# A nanobody against a bacterial cyclic nucleotide-binding domain

A tryptophan stands among acidic residues in a loop of the target, a bacterial cyclic nucleotide-binding domain-containing protein. The starting nanobody spans this loop and the neighbouring strands. All structures and effects on binding here come from computation, not experiment.

Target sequence: MNFIWSNIFRDKKDAEDNTLELLRKVPIFAELKKRELSEFQRISHSRSYEKSETIFWEGEPGVGMYIIQSGRVQITQKCDEHSTGNILAELKNGDFFGELALLDDSPRSACAIAAEPTKVIGIFRPDLLSLFDRKPHLAISVLFKLADMIGNRLKATNQELKKLQEKLNTGKTS

Starting nanobody: QVQLVESGGGLVQAEGSLRLSCLVSGDVSSLYNMGWYRQAPGKQREFVARIYYGGRKDYADSVRGRFTISKDNSKKTLYLQMGSLQPEDTAVYYCRLGEFGDYWGQGTQVTVSS

Here is the predicted structure of the unmutated complex.
């Protein structure tokens, strides 16, 4: 193997790869080629949040999606100015949230709150749509993975619903 | 590109008032999440106030009731109305813009004399 090529790839890899490797860990991007991931990197933006900072509130317009580069994010409902509300999920490095912005611009269904100092990569909805319009094969790949994820979340939700129904039936037959 | 320019800082007596402005220039379709931060000499930068896209406001405990954040989307300007100023409020005040992206102004000095 060419040693010069190895060194060039390593240096360029280190500068690019933190963002590209983060993007590849996101399931909807996992099967994309490096060129395709670079398109997402070019439209991505970094933002830092302090502990207890609200990233977005339930009911706000969904303007894009986020990928956690470092830190921890709690997804909650019925949050208010000083209350986290009911925690639905806790997300960490490599996880993503706000992804429903890929589908439409409907209001946020939950709050997202930084549980510790957190750095994210954000992708704005119009930039996603413009990229998908320019690269429809890319869009098909991403949207198919998103549909697979939604299906898996639906299955998990159905399992939890079954568990709650069993608990309620046990309580009601007494 | 997006640029933020703060203005309205200066020297003021204790218990006085100031209004800071942050003019946003560049291609911004809307004033999304914006905030004010400050840094006193020898201290870490600290949060002051934040206004969310939907209009919700958040304040540091040290300024709650004395400071008011607001925005004017037509002028692309963020404001911080500061009342009942104390020497402890002396700092460089920075404007911050972004839900996507992280843009900071160069800061404006506020000095409160006793």
């Amino acid at each position: 193997m060419n040693f010069i090529w190895s060194n060039i790839f390593r240096d360029k890899k280190d500068a690019e790869d933190n963002t590209l490797e983060l993007l590849r860990k996101v399931p909807i991007f996992a099967e994309l080629k490096k060129r395709e991931l670079s398109e997402f990197q070019r439209i991505s933006h970094s933002r830092s949040y302090e502990k207890s900072e609200t990233i977005f509130w339930e009911g706000e317009p969904g303007v894009g999606m986020y990928i956690i580069q470092s830190g921890r994010v709690q997804i909650t409902q019925k949050c208010d100015e000083h209350s986290t509300g009911n925690i639905l999920a806790e997300l960490k490095n490599g996880d993503f949230f706000g992804e429903l912005a890929l589908l439409d611009d409907s209001p946020r269904s939950a709050c997202a709150i930084a549980a510790e100092p957190t750095k994210v990569i954000g992708i704005f909805r119009p930039d996603l749509l413009s990229l998908f319009d320019r690269k429809p094969h890319l869009a098909i790949s991403v949207l198919f993975k998103l549909a697979d994820m939604i299906g898996n979340r639906l299955k998990a939700t159905n399992q939890e619903l079954k568990k709650l129904q069993e608990k309620l039936n046990t309580g009601k037959t007494s | 590109q997006v640029q933020l320019v703060e203005s309205g800082g200066g020297l003021v007596q204790a218990e006085g008032s100031l209004r800071l402005s942050c003019l946003v220039s560049g291609d911004v379709s809307s004033l999304y999440n914006m905030g004010w931060y400050r840094q006193a000499p020898g201290k870490q930068r600290e949060f002051v106030a934040r206004i969310y896209y939907g209009g919700r406001k958040d304040y540091a405990d040290s300024v709650r009731g004395r400071f008011t954040i607001s925005k004017d989307n037509s002028k692309k300007t963020l404001y911080l109305q500061m009342g009942s100023l104390q020497p402890e409020d002396t700092a460089v005040y920075y404007c911050r813009l972004g839900e996507f992206g992280d843009y900071w102004g160069q800061g404006t000095q506020v000095t409160v004399s006793s």

Numbering is sequential along each chain, not by an antibody scheme. Each trial alters the baseline, the best binder so far.

## Trial 1: N33Q/R50K

With N33Q in CDR1 and R50K in CDR2, the binder is predicted to bind more tightly. N33 only grazes target I55, whereas the longer glutamine hydrogen-bonds to its backbone. K50 preserves the salt bridge to target E53 and adds a bond to the target backbone at T54. Either could account for the gain, and both are kept.

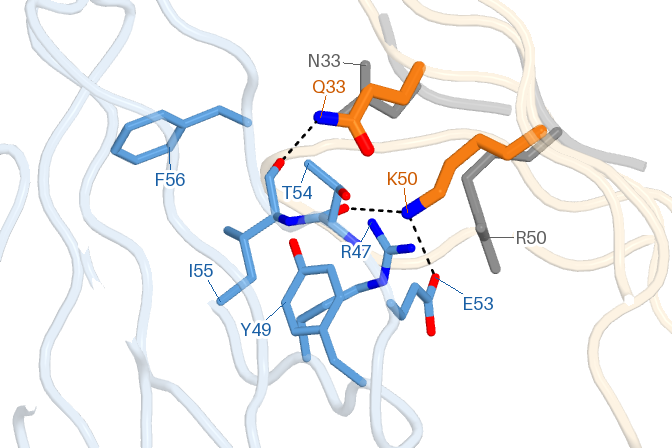
R50K and N33Q near target E53, T54 and I55, with old side chains gray, new ones orange and target residues blue. In every panel, a dashed line is a polar contact in that particular model; only those that persist from model to model count as bonds in the text.

## Trial 2: Y53W/F100Y

Y53W/F100Y is predicted to bind more weakly. In CDR2, tryptophan rests against target P61 just as tyrosine does. In CDR3, F100 lies in a largely hydrophobic patch including target V63, Y66 and F124; Y100 loses much of that contact and hydrogen-bonds to target D127. The hydroxyl may suit the patch poorly, though its effect is not isolated. The baseline stands.

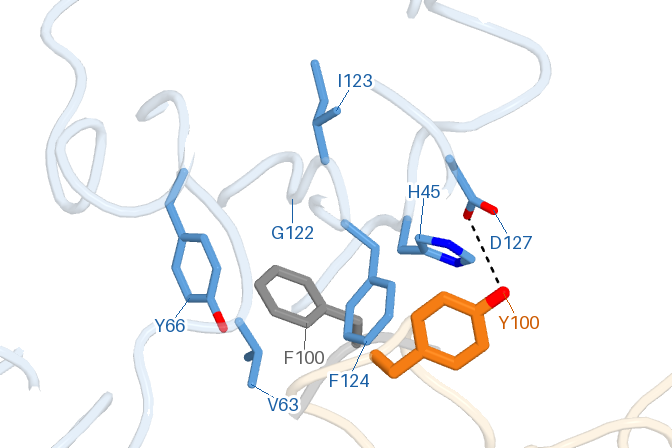
F100Y with target V63, Y66, F124 and D127.

## Trial 3: Y52R

Y52R, in CDR2, is predicted to weaken binding. Tyrosine touches target T54 and W57, the loop tryptophan. Arginine forms a salt bridge to target E60 and bonds to the target's I55 backbone, while binder Q33 loses its own bond there. The long side chain seems to compete with its neighbour, and is dropped.

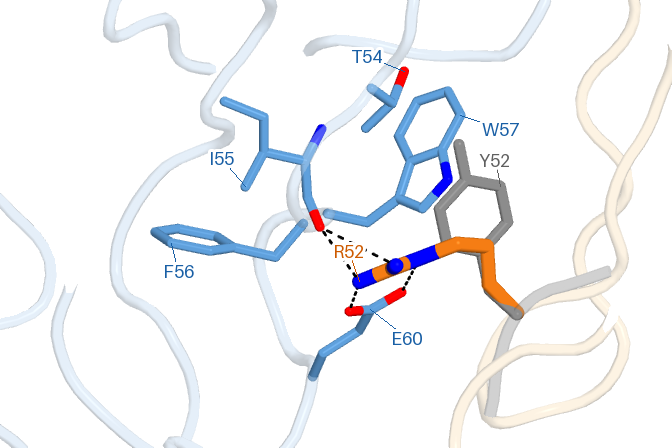
Y52R beside target I55, W57 and E60.

## Trial 4: R56S/D102P

Predicted binding is far weaker with R56S/D102P, and no reliable complex emerges. In the baseline, R56 of CDR2 leans on target W57, and D102 of CDR3 pairs with target R47. Serine offers less surface, while proline removes the charge and constrains the backbone. Either might be responsible; neither is kept.

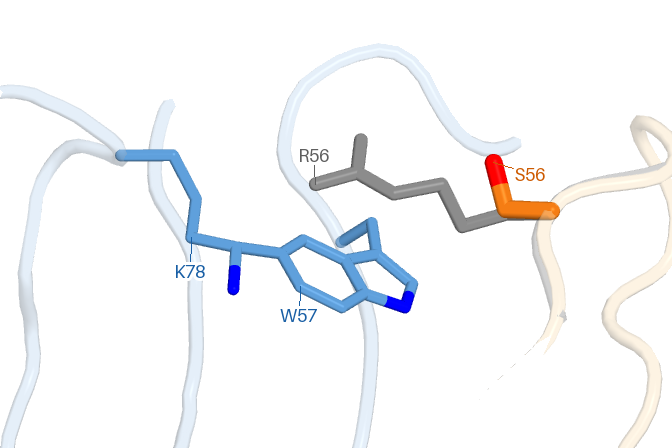
R56S, laid onto the earlier pose, near target W57 and K78.

## Trial 5: Y52N

The Y52N variant is predicted to bind more tightly. Asparagine gives up tyrosine's bond to the target's T54 backbone, stays against target W57 and hydrogen-bonds to target E60. The pose shifts, and binder Q33 now reaches W57 and E60 too. A compact amide apparently leaves room for its neighbour, and joins the baseline.

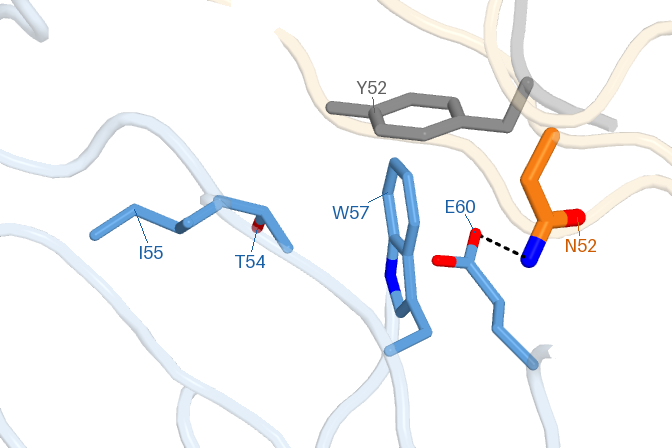
Y52N with target T54, W57 and E60.

## Trial 6: D58S/F100I

Tighter binding is predicted for D58S/F100I, which is carried forward. In CDR2, serine retains a hydrogen bond to target T54 and contact with target W57, while removing a negative charge beside an acidic loop. I100 covers nearly the same target patch as phenylalanine, so an aromatic ring appears unnecessary there. This trial cannot apportion the gain.

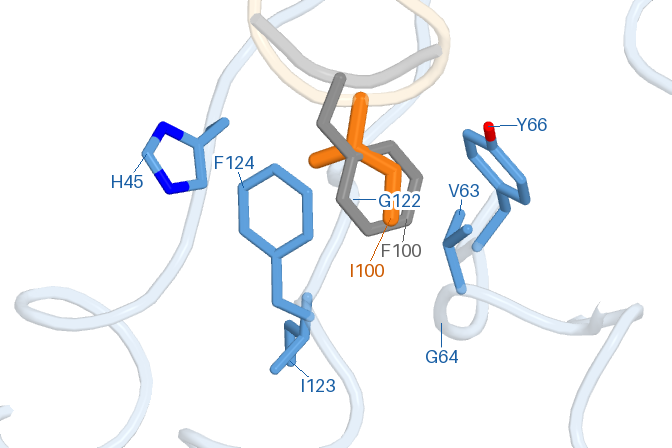
F100I among target H45, V63, Y66 and F124.

## Trial 7: N52L/R56V

N52L/R56V is predicted to bind far more weakly and is discarded. Leucine touches target E60 but cannot hydrogen-bond to it as asparagine does. Valine still meets target W57, yet lacks arginine's bonds to the target backbone at E58 and C79. Hydrophobic contact seems a poor replacement for these polar links.

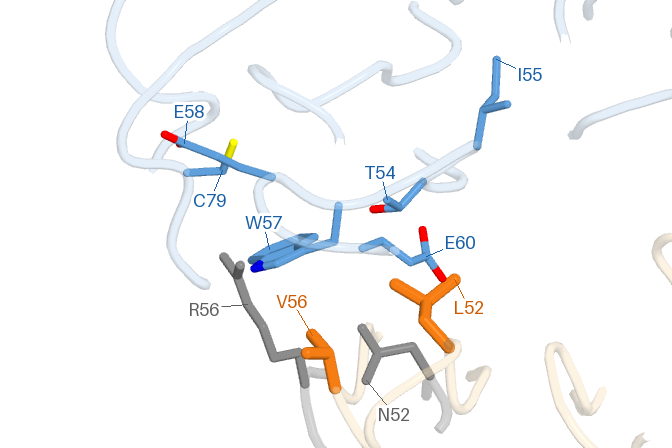
N52L and R56V near target W57, E58, E60 and C79.

## Trial 8: S58Y/D102P

For S58Y/D102P, the prediction is much weaker binding, with no dependable pose. Tyrosine may crowd target T54 and W57, where serine fits, and proline again removes the salt bridge to target R47. Its presence in both unresolved complexes casts suspicion on D102P without isolating it. The baseline is unchanged.

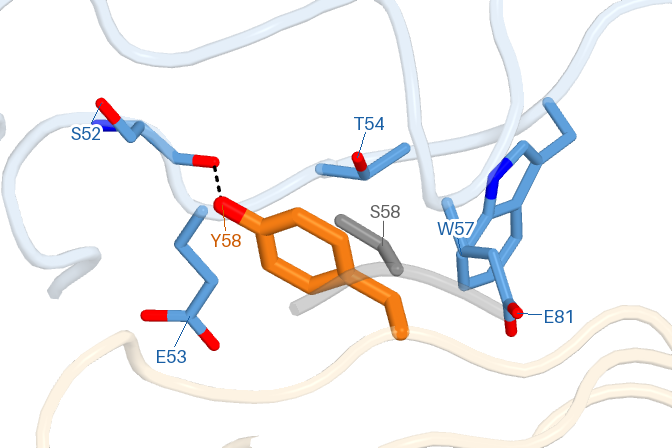
S58Y near target T54, W57 and E81.

## Trial 9: Y32F/I51Y

The binder carrying Y32F/I51Y is expected to bind more weakly. Y32 in CDR1 only brushes target E60, I51 in CDR2 only brushes target W57, and neither replacement makes steady contact. The pose shifts, and binder Q33 loses its hold on target I55, W57 and E60, suggesting an indirect effect through loop shape. Both are dropped.

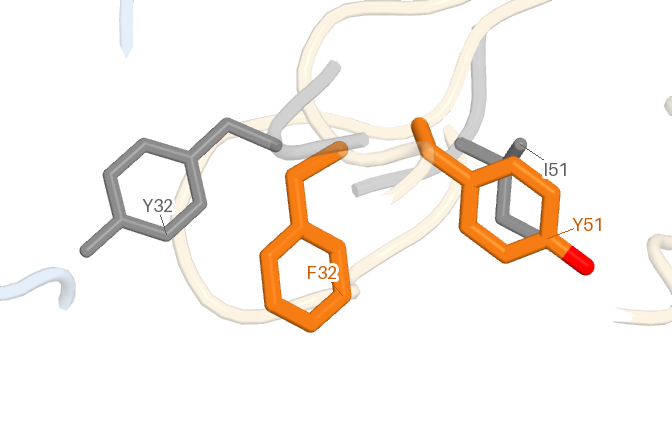
Y32F and I51Y, with the old binder laid onto the new pose and no target residue close enough to draw.

## Trial 10: R56M/K57L

R56M/K57L leaves predicted binding about the same. Methionine keeps contact with target W57 but loses arginine's bonds to the target backbone. Next along CDR2, leucine replaces a marginally engaged lysine, settling against target E81 with a backbone-to-backbone hydrogen bond. Gain and loss may cancel, and the baseline stays.

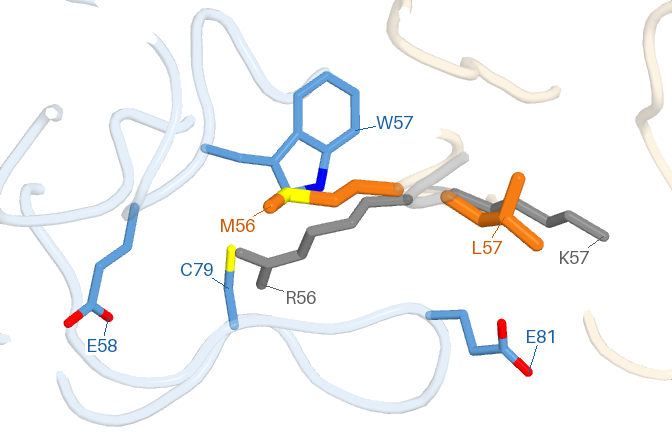
R56M and K57L with target W57, E58, C79 and E81.

## Trial 11: E99D

E99D, in CDR3, makes little difference to predicted binding and is not adopted. Glutamate hydrogen-bonds to target Y66 and forms a salt bridge with target R108; the shorter aspartate merely skims target R47. Withdrawing from the like charge of target E60 might compensate, but the contacts do not readily explain this tolerance.

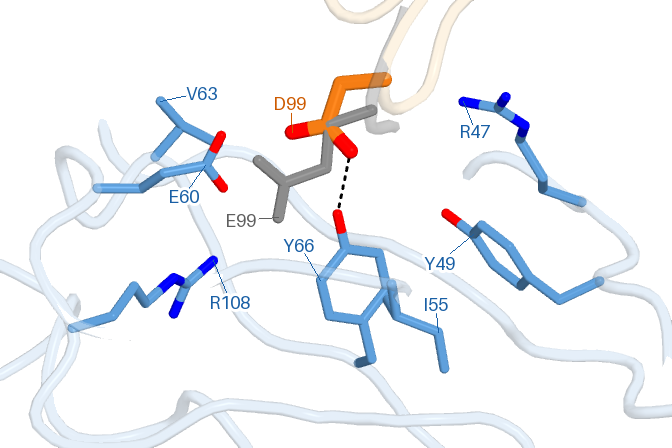
E99D with target R47, E60, Y66 and R108.

## Trial 12: S30N/G101H

S30N/G101H is predicted to bind more tightly and becomes the baseline. Position 30 in CDR1 has no steady target contact either way. In CDR3, the backbone bond to target R47 passes from G101 to I100, with histidine making only slight contact. Binder K50 and R96 also cease to lie close to R47, so reduced repulsion is possible, though the cause remains unclear.

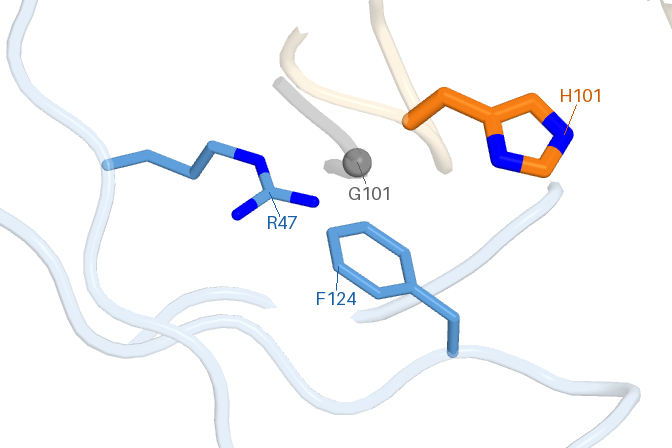
G101H near target R47 and F124.

## Trial 13: L31F

Weaker binding is predicted for L31F, in CDR1, so leucine stays. It touches both P61 and V63 of the target, whereas phenylalanine meets only P61. A branched side chain probably fits this small hydrophobic surface better than a flat ring.

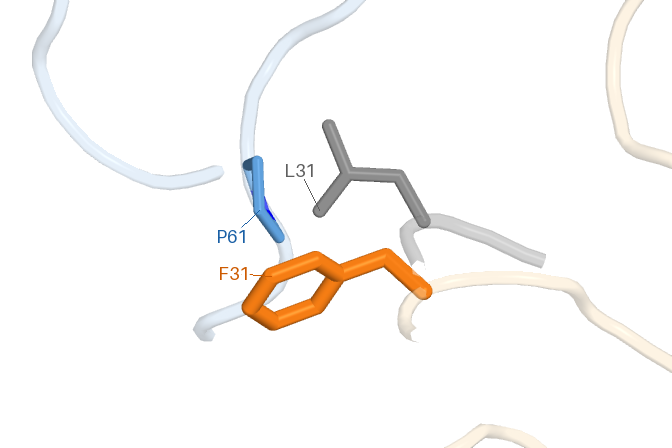
L31F beside target P61, with the old binder laid onto the new pose.

## Trial 14: S58D

The reversion S58D is predicted to bind more weakly and is not kept. Aspartate matches serine's hydrogen bond to target T54, adds one to its backbone and touches target W57. These extra contacts do not explain the loss; placing a carboxylate against an acidic loop may cost more than they return.

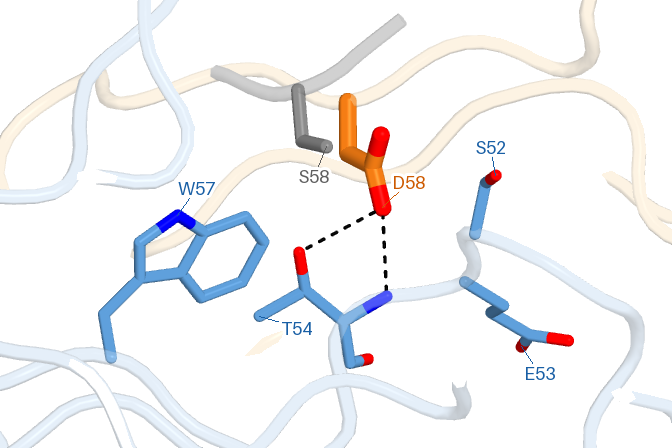
S58D near target E53, T54 and W57.

## Trial 15: Q33Y/S58D

With Q33Y/S58D, predicted binding becomes far weaker, and the baseline holds. Glutamine links target I55, W57 and E60, while tyrosine only grazes target Y49 and I55. D58 makes the same contacts as in the previous trial. Since S58D alone does less harm, the additional loss points to Q33Y.

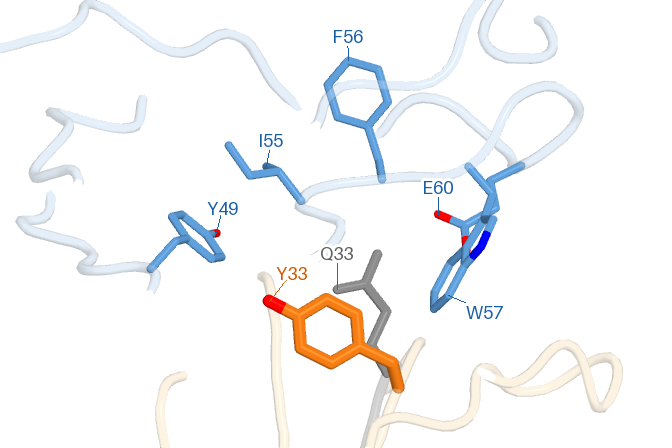
Q33Y with target Y49, I55, W57 and E60.

## Trial 16: S58A

S58A is predicted to bind about as tightly as the baseline, which is retained. Alanine loses the hydrogen bond to target T54 and only lightly contacts T54 and W57. Alongside the aspartate result, this suggests that a small, uncharged residue matters more here than the bond.

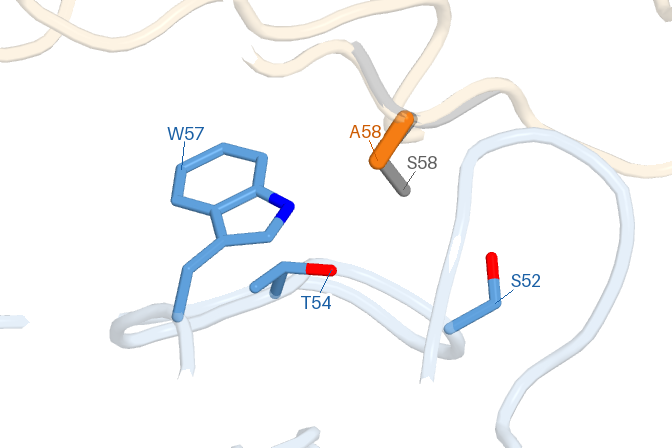
S58A near target S52, T54 and W57.

## The resulting design

The best design, from trial 12, carries S30N/N33Q/R50K/Y52N/D58S/F100I/G101H. It is predicted to bind far more tightly than the starting nanobody, with a confidently modelled interface.

Final nanobody: QVQLVESGGGLVQAEGSLRLSCLVSGDVSNLYQMGWYRQAPGKQREFVAKINYGGRKSYADSVRGRFTISKDNSKKTLYLQMGSLQPEDTAVYYCRLGEIHDYWGQGTQVTVSS

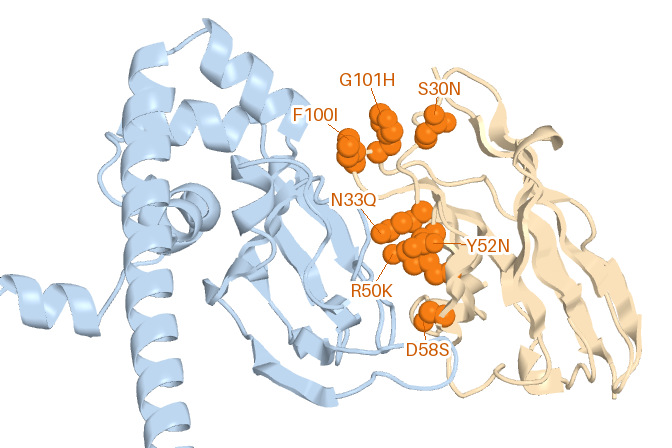
The final complex, with the target pale blue, the binder pale orange and side chains that differ from the start as orange spheres.

## What this target wants

The predictions favor amides at binder positions 33 and 52, where glutamine and asparagine lie against target W57 and hydrogen-bond to E60. Binder K50 pairs with target E53, R56 flanks W57, and position 58 does best small and uncharged. Branched hydrophobic residues suit the nonpolar surface: binder L31 against target P61 and V63, and I100 against target V63, F124 and P126. Binder E99 makes extensive contacts but tolerates shortening.

The predictions disfavor arginine or tyrosine at binder position 52, aspartate at 58, and aromatic rings at 31 and 33. Caution also applies to D102P, F100Y, N52L/R56V and Y32F/I51Y, although these substitutions are tested only in combination.